Tuning a minibinder against Fructilactobacillus florum dUTPase

This site on Fructilactobacillus florum dUTPase poses a problem of mixed chemistry. Its helices and loops present leucine, isoleucine and methionine among lysines, aspartates and a histidine, so a binder has to cover greasy surface without stranding polar groups away from water. All structures here are computed, and every change in binding is a prediction, not a measurement.

Target sequence: MEFEKLQTAIINYYRTVDTKQQRAWGTGQHLAAALFDLDLNLADFAKTKRLGGGSTNSGRTAKQAYLEALKTFVLLATLLHWNQQIQLSSTGLAKIQQLPVDDNPKQITLYLAIKNMLLKAYYQHDQDCFQHAWQLFLKWGLVDDGYQPEALVAELLAQVTEKTAQMVNHEGE

Starting binder, 75 residues: MSDEEALKEAIRLYKQGKFKEIVKIAKQNPGLYEYVKEVNKENKENGDDDLDSAIVSFLDVFLLFVKLDDEEEQQ

Structure prediction before any mutation:
Amino acid sequence: MEFEKLQTAIINYYRTVDTKQQRAWGTGQHLAAALFDLDLNLADFAKTKRLGGGSTNSGRTAKQAYLEALKTFVLLATLLHWNQQIQLSSTGLAKIQQLPVDDNPKQITLYLAIKNMLLKAYYQHDQDCFQHAWQLFLKWGLVDDGYQPEALVAELLAQVTEKTAQMVNHEGE
Amino acid sequence: MSDEEALKEAIRLYKQGKFKEIVKIAKQNPGLYEYVKEVNKENKENGDDDLDSAIVSFLDVFLLFVKLDDEEEQQ
């Protein structure tokens, strides 16, 4: 399955970065850093949703911000060993597509709920909150922005694989 | 409790960040999800955009997943 390949590619990318930067981090530092990065990427995506159909000031597209959030979401799940909580079932995806599109102001409320649930997942080791945050995140991209899940996975997999190859080839020179 | 009372309680719980308690209310009140969908539809038709309307929109999404999670547990 392409999603399982993506999960493997993301952790391989992360380990390559970790080695190249010669990090001496314990598990707690990896988790906190991943949560911090996820929060930043979610906020960046939320910024594209500013009132009045806001655009990024940095030139980053909404889809690019969403893909970075997806990457860090999957990374955090892998570091927590909660990959089962971020499944992409065909039944669940079909039901998500039936949800109504929210306007941008209501999407900010969704962002704050995701952030709250991620913090509860982190501090309380709450797998259910993590899974709910993931489900809300899926709705946010797939319904409110209309992204196709197969395209998101394929595009991110290609990006992560290319970045990993570039780091390995550069290091070997 | 009635669906209307359950929705009022869910909104109060959202404002307190008590999402697990919202799950409990939804399980105890099987009609809540359909009622939330109707209220969300009415809010959109009326152009309501206050905080409570945004919370109802959140509940429309959240309670779908609670229902789907329950269906998976029964399998």
């Amino acid at each position: 399955m392409e999603f399982e390949k993506l999960q493997t590619a993301i952790i391989n990318y992360y380990r390559t970065v970790d080695t190249k930067q010669q990090r001496a981090w314990g598990t707690g530092q990896h988790l906190a850093a991943a949560l911090f990065d996820l929060d930043l990427n979610l906020a960046d995506f939320a910024k594209t949703k500013r009132l009045g159909g806001g655009s990024t000031n940095s030139g980053r597209t909404a889809k690019q911000a969403y893909l970075e959030a997806l990457k860090t979401f999957v990374l955090l799940a892998t570091l927590l060993h909660w990959n089962q909580q971020i499944q992409l079932s065909s039944t669940g995806l079909a039901k998500i597509q039936q949800l109504p599109v929210d306007d941008n102001p209501k999407q900010i409320t969704l962002y704050l709920a995701i952030k709250n649930m991620l913090l509860k997942a982190y501090y309380q080791h709450d797998q259910d909150c993590f899974q709910h945050a993931w489900q809300l995140f899926l709705k946010w991209g797939l319904v409110d922005d209309g992204y196709q899940p197969e395209a998101l996975v394929a595009e991110l997999l290609a990006q992560v694989t290319e970045k990993t190859a570039q780091m390995v080839n550069h290091e070997g020179e | 409790m009635s669906d209307e009372e359950a929705l009022k309680e869910a909104i109060r719980l959202y404002k307190q960040g008590k999402f697990k308690e919202i799950v409990k209310i939804a399980k105890q009140n099987p009609g809540l999800y359909e009622y939330v969908k109707e209220v969300n539809k009415e809010n959109k038709e009326n152009g309501d955009d206050d905080l409570d309307s945004a919370i109802v929109s959140f509940l429309d999404v959240f309670l779908l997943f609670v229902k789907l999670d329950d269906e998976e547990e029964q399998q």

The binder initially docks mainly through helix 4, with help from Y14 on helix 1, F19 and K20 on helix 2, and K44 on helix 3. Each mutant is made from, and compared with, the baseline, meaning the best design so far.

1. Mutant V61Q+F62R+E71Y is predicted to behave as a severely compromised binder. In the baseline, V61 rests against target L99, L136 and K139, F62 lies on target M117 and H132, and E71 has no stable partner. The mutant cannot be placed reliably on the target. Putting polar groups into two hydrophobic contacts is a plausible cause, although no single mutation can be blamed.

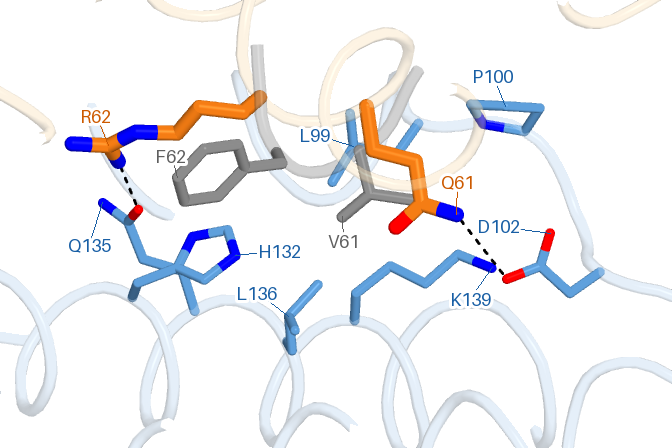
V61Q and F62R near target L99, H132, L136 and K139, with old side chains in gray, new ones in orange and target residues in blue. Each close-up shows one of several predicted models, with close polar atoms joined by dashes; a bond that most other predictions lack is treated as absent in the text.

2. Y14T is flagged for a predicted affinity loss. The tyrosine lies against target T109 and hydrogen bonds to its backbone, whereas threonine makes no lasting contact. Binder F19 also loses target A113. The short side chain probably cannot span the gap from helix 1, and Y14 stays.

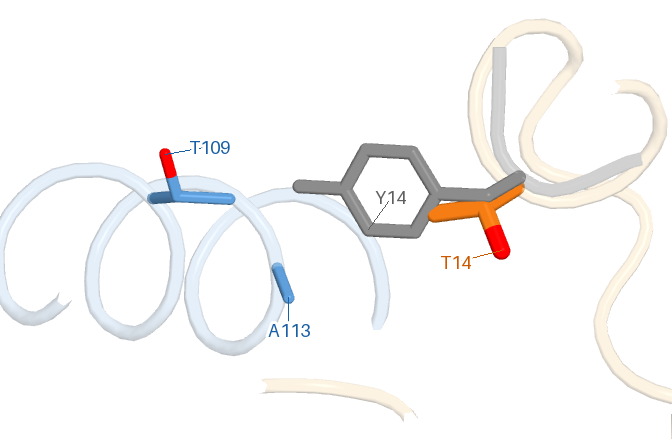
Y14T beside target T109 and A113.

3. For D69T, the computed outcome is essentially no change in target engagement. On helix 4, the aspartate's hydrogen bond to target Q135 gives way to a glancing touch. Binder F65 gains target L136, while other contacts lapse, including the salt bridge from binder K20 to target D128. The hydrogen bond looks dispensable, but the baseline stands.

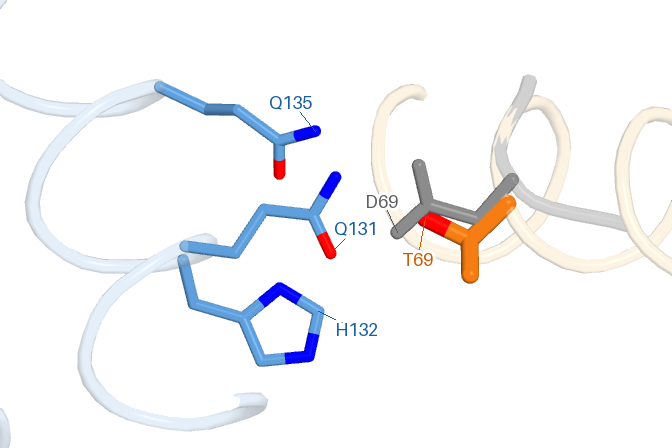
D69T with target Q131, H132 and Q135.

4. Predicted affinity after F65E stands about level with the baseline. The helix 4 ring lies on target I96 and Q135; glutamate keeps Q135 and hydrogen bonds to target H132. Binder Y14 trades its bond to the target T109 backbone for contacts with M117 and H132. New polar interactions may offset the lost packing, and the mutation is not kept.

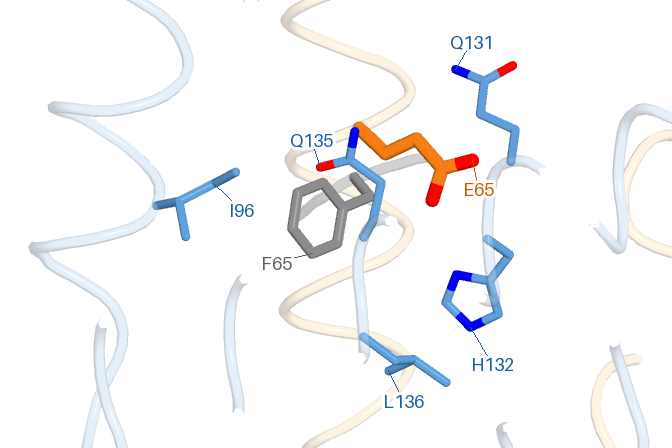
F65E among target I96, H132, Q135 and L136.

5. V61L behaves in the model as a much weaker binder. Leucine still meets target L136 and K139 but loses L99, and binder K20, K44 and L64 each give up a contact. Valine's compact shape seems to fit this spot in the middle of helix 4, where even one extra carbon may unsettle the surrounding interface.

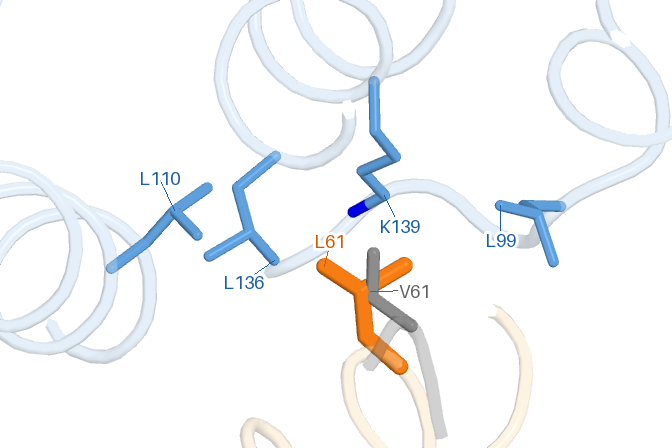
V61L facing target L99, L110, L136 and K139.

6. E73D is flagged as probably neutral for predicted affinity. Neither acid makes a persistent target contact from the far end of helix 4, so shortening the side chain presumably changes little. The starting design remains the baseline.

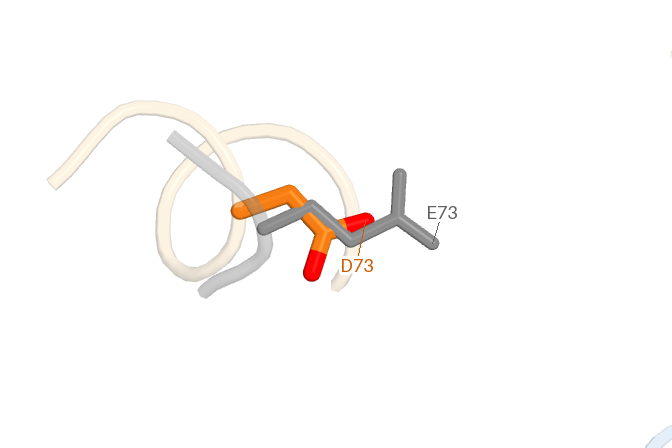
E73D, with no target residue near enough to draw.

7. The modelled outcome of A54S+F58Y+F65I is a loss of engagement. A54 sits against target K106 and T109, while serine only grazes T109. Y58 keeps target A113 and L136, exchanges M117 for L110 and hydrogen bonds to the T109 backbone. I65 retains the phenylalanine's partners. The pose shifts, bringing binder Y14 to target M117 and H132. These contacts do not single out a culprit, and the set is dropped.

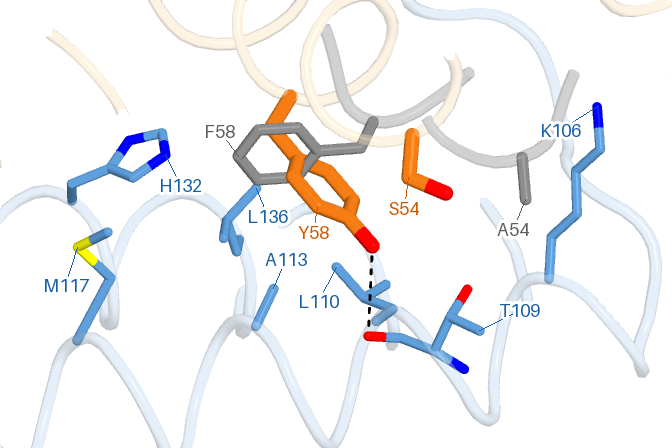
F58Y and A54S near target K106, T109, L110, A113 and L136.

8. Expected affinity after L64F stands above that of the baseline. Leucine on helix 4 touches target K95 and L99; phenylalanine keeps both and also reaches I96. Binder F65 gains target L99 and binder D69 bonds to target Q131, although the salt bridge to target D128 goes. The broader ring probably covers this hydrophobic patch more fully in this design. L64F joins the baseline.

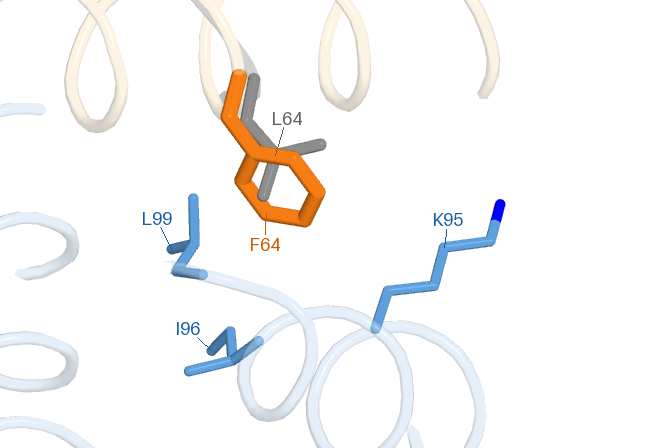
L64F against target K95, I96 and L99.

9. S57N is predicted to act as a poorer binder. Asparagine preserves serine's hydrogen bond to target D102 and adds packing against target K106. However, binder D48 and A54 lose their hold on K106, and binder K44 loses its bond to the target V101 backbone. The larger side chain on helix 4 may crowd out its neighbours, and serine stays.

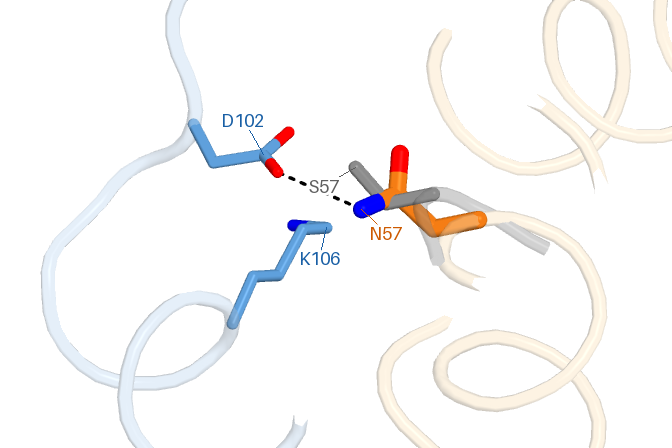
S57N next to target D102 and K106.

10. A54E is flagged for a predicted affinity gain. Alanine contacts target K106 and T109, with a backbone hydrogen bond to T109, while glutamate only packs against T109 and forms no salt bridge. The local contacts therefore do not explain the gain. The pose shifts, however: binder Y14 leaves T109 to lie on target M117 and H132, hydrogen bonding to the histidine, and binder G17 releases target K120. This seating may help, though similar Y14 contacts in mutants 4 and 7 come with no improvement. A54E is carried forward.

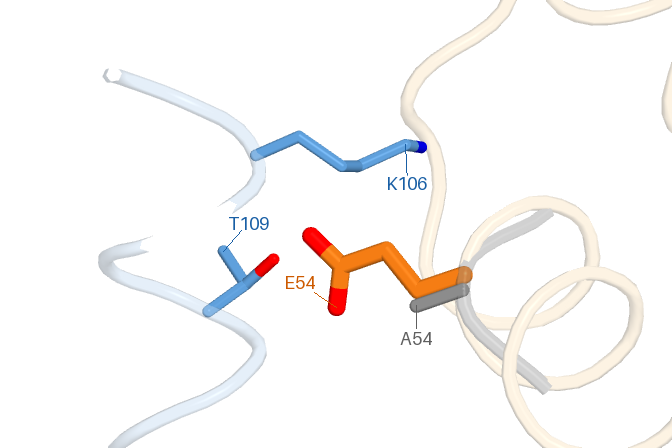
A54E near target K106 and T109, with the old binder laid onto the new pose.

11. For Y14V+K20R+F65T, the computed outcome is a large loss of engagement. In the baseline, Y14 holds target M117 and H132, K20 pairs with target D128, and F65 leans on target Q135. No trustworthy pose emerges for the mutant. Shrinking two aromatic residues at once may remove too much packing, but the three effects cannot be separated.

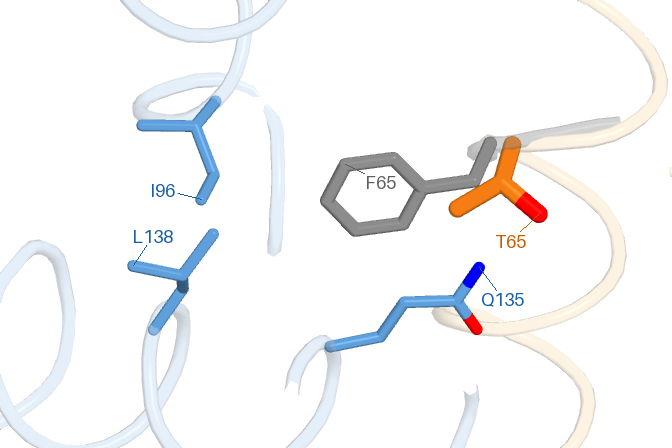
F65T near target I96, Q135 and L138, with the mutant laid onto the earlier design's pose.

12. Predicted affinity after F64K falls far below the baseline. The ring spans target K95, I96 and L99, whereas lysine retains only L99. The pose shifts, and binder Y14 returns from target M117 and H132 to T109. A flexible, positive side chain is probably a poor match for a hydrophobic patch bordered by the target's own lysine.

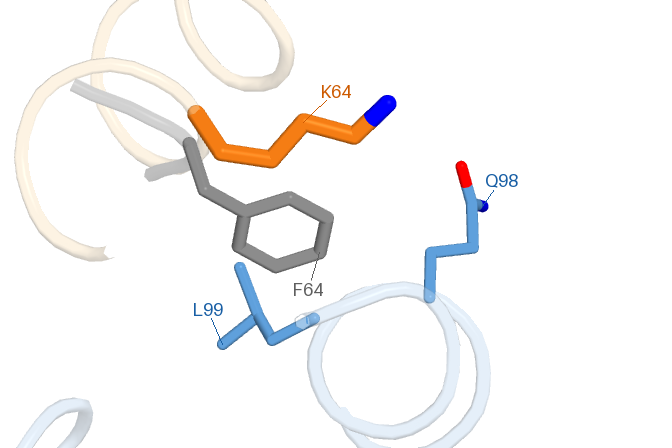
F64K beside target Q98 and L99, with the old binder laid onto the new pose.

13. S57G behaves as a badly compromised binder in the prediction. Serine by now only brushes target K106, so the loss of direct contact hardly accounts for the size of the drop. Again the pose shifts and binder Y14 falls back to target T109. Glycine tends to destabilize helices, and it may loosen helix 4 within the binding surface. The baseline keeps serine.

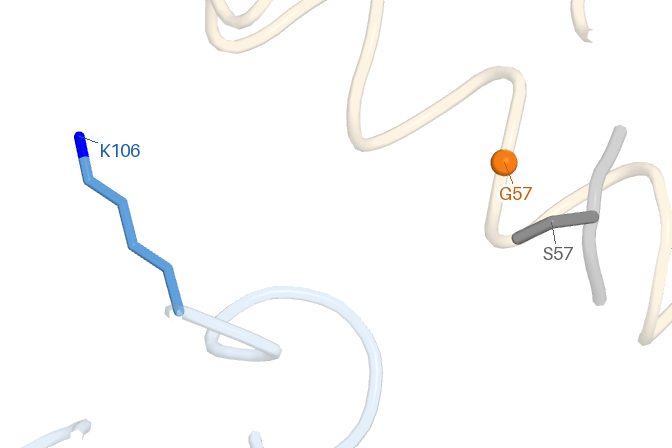
S57G alongside target K106.

14. F58Y+D60L+L68A is flagged for a gain in modelled affinity. Y58 keeps the ring's contacts with target L110, A113 and L136 and adds a hydrogen bond to the T109 backbone. L60 settles onto target loop residues L99 and P100, which the aspartate scarcely reaches. A68 keeps target T91 but gives up G92, which binder F64 now touches. Binder V61 and F62 lose target L99 and H132, respectively. Leucine plausibly suits the nonpolar loop better than an acid does, but this mutant alone cannot assign credit. All three mutations enter the baseline.

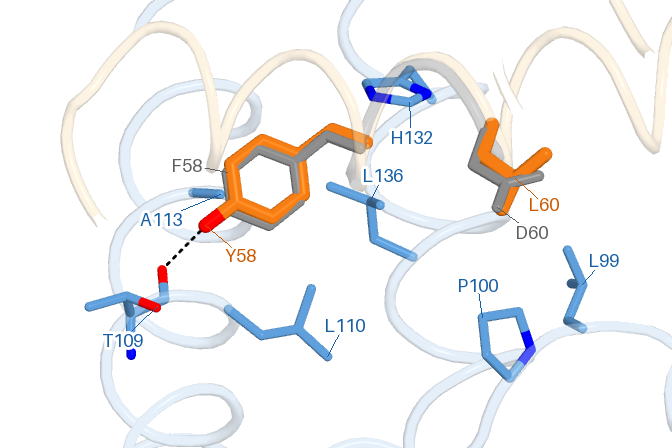
F58Y and D60L with target L99, P100, T109, L110, A113 and L136.

15. The predicted outcome of Y14F is weaker engagement. Phenylalanine still lies on target M117 and H132 but cannot hydrogen bond to the histidine. Since only the hydroxyl is removed and the packing partners persist, that bond very likely contributes. Tyrosine is retained.

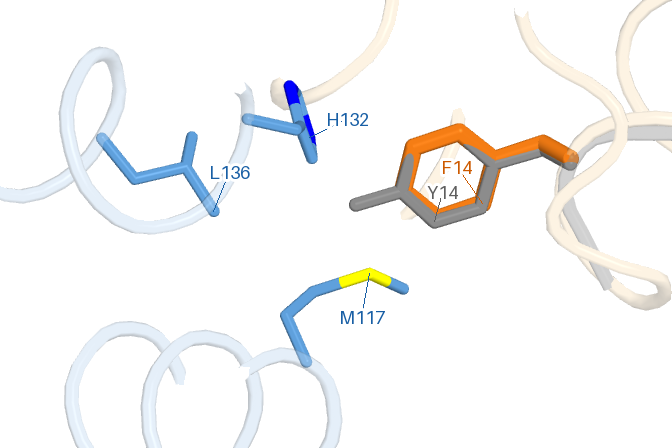
Y14F facing target M117, H132 and L136.

16. Computed affinity after Y58F is roughly level with the baseline. The hydrogen bond to the target T109 backbone disappears, while packing against L110, A113 and L136 survives. This hydroxyl seems to add little, which points to D60L, L68A or both as the source of the gain in mutant 14. The baseline keeps Y58.

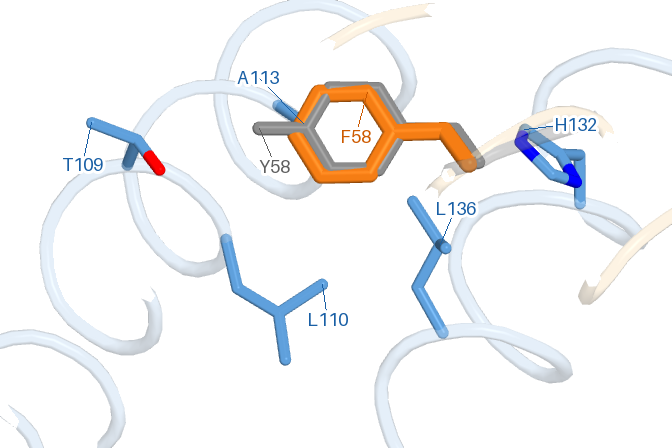
Y58F among target T109, L110, A113 and L136.

17. F64L is predicted to behave much like the baseline. Leucine loses target G92 but holds K95, L99 and also I96, which it does not reach in the starting design. Binder F65, A68 and E72 gain contacts with target G92, K95 and T91, respectively, while binder L60 loses target P100. The ring's earlier advantage apparently depends on its surroundings. F64 stays.

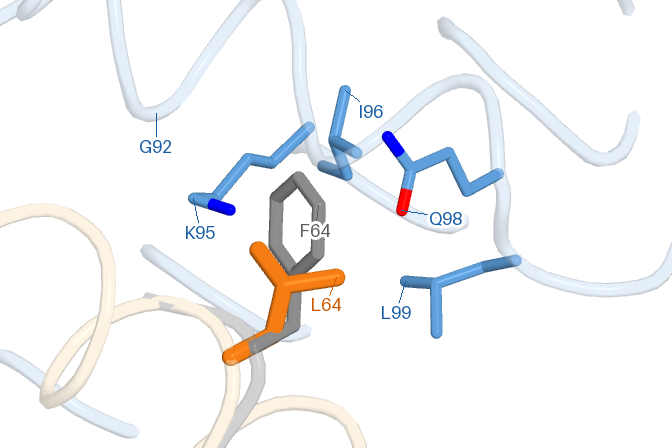
F64L against target G92, K95, I96 and L99.

The best design overall is mutant 14, which carries A54E+F58Y+D60L+L64F+L68A. It is predicted to bind far better than the starting design, and its interface is modelled with confidence.

Final sequence: MSDEEALKEAIRLYKQGKFKEIVKIAKQNPGLYEYVKEVNKENKENGDDDLDSEIVSYLLVFLFFVKADDEEEQQ

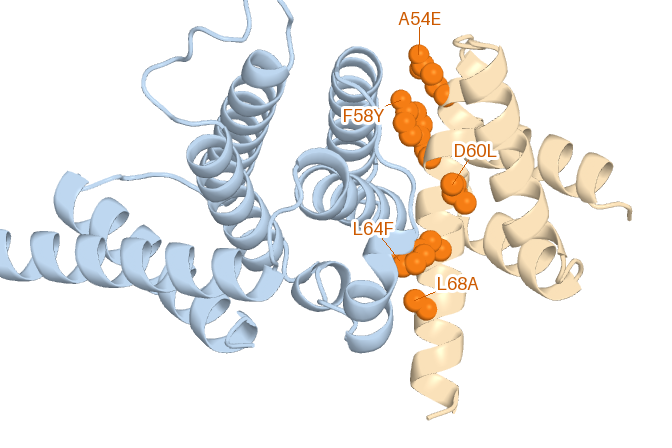
The whole final complex, with the target in pale blue, the binder in pale orange and side chains that differ from the start as orange spheres.

For this target, the predictions favor a closely fitted hydrophobic face on binder helix 4. Position 58 takes an aromatic ring, tyrosine or phenylalanine, against target L110, A113 and L136. Position 61 does best with compact valine beside target L136 and K139. Position 64 needs a hydrophobic side chain that covers target K95, I96 and L99, which phenylalanine does and, in the final setting, leucine does too. Leucine at 60 and alanine at 68 are favored together, with their separate contributions unknown.

Around that face, the predictions favor tyrosine at binder position 14 with its hydroxyl on target H132, serine at 57, and glutamate at 54, perhaps for its effect on the pose. Binder F19 lies on target M117 and H132, while K20 and E71 pair with target D128 and K95, though none of these is tested alone. Binder positions 65, 69 and 73 tolerate the single mutations tried in the starting design. The changes to avoid are leucine at 61, lysine at 64, glycine or asparagine at 57, loss of the ring or hydroxyl at 14, and probably polar replacements at 61 and 62 together.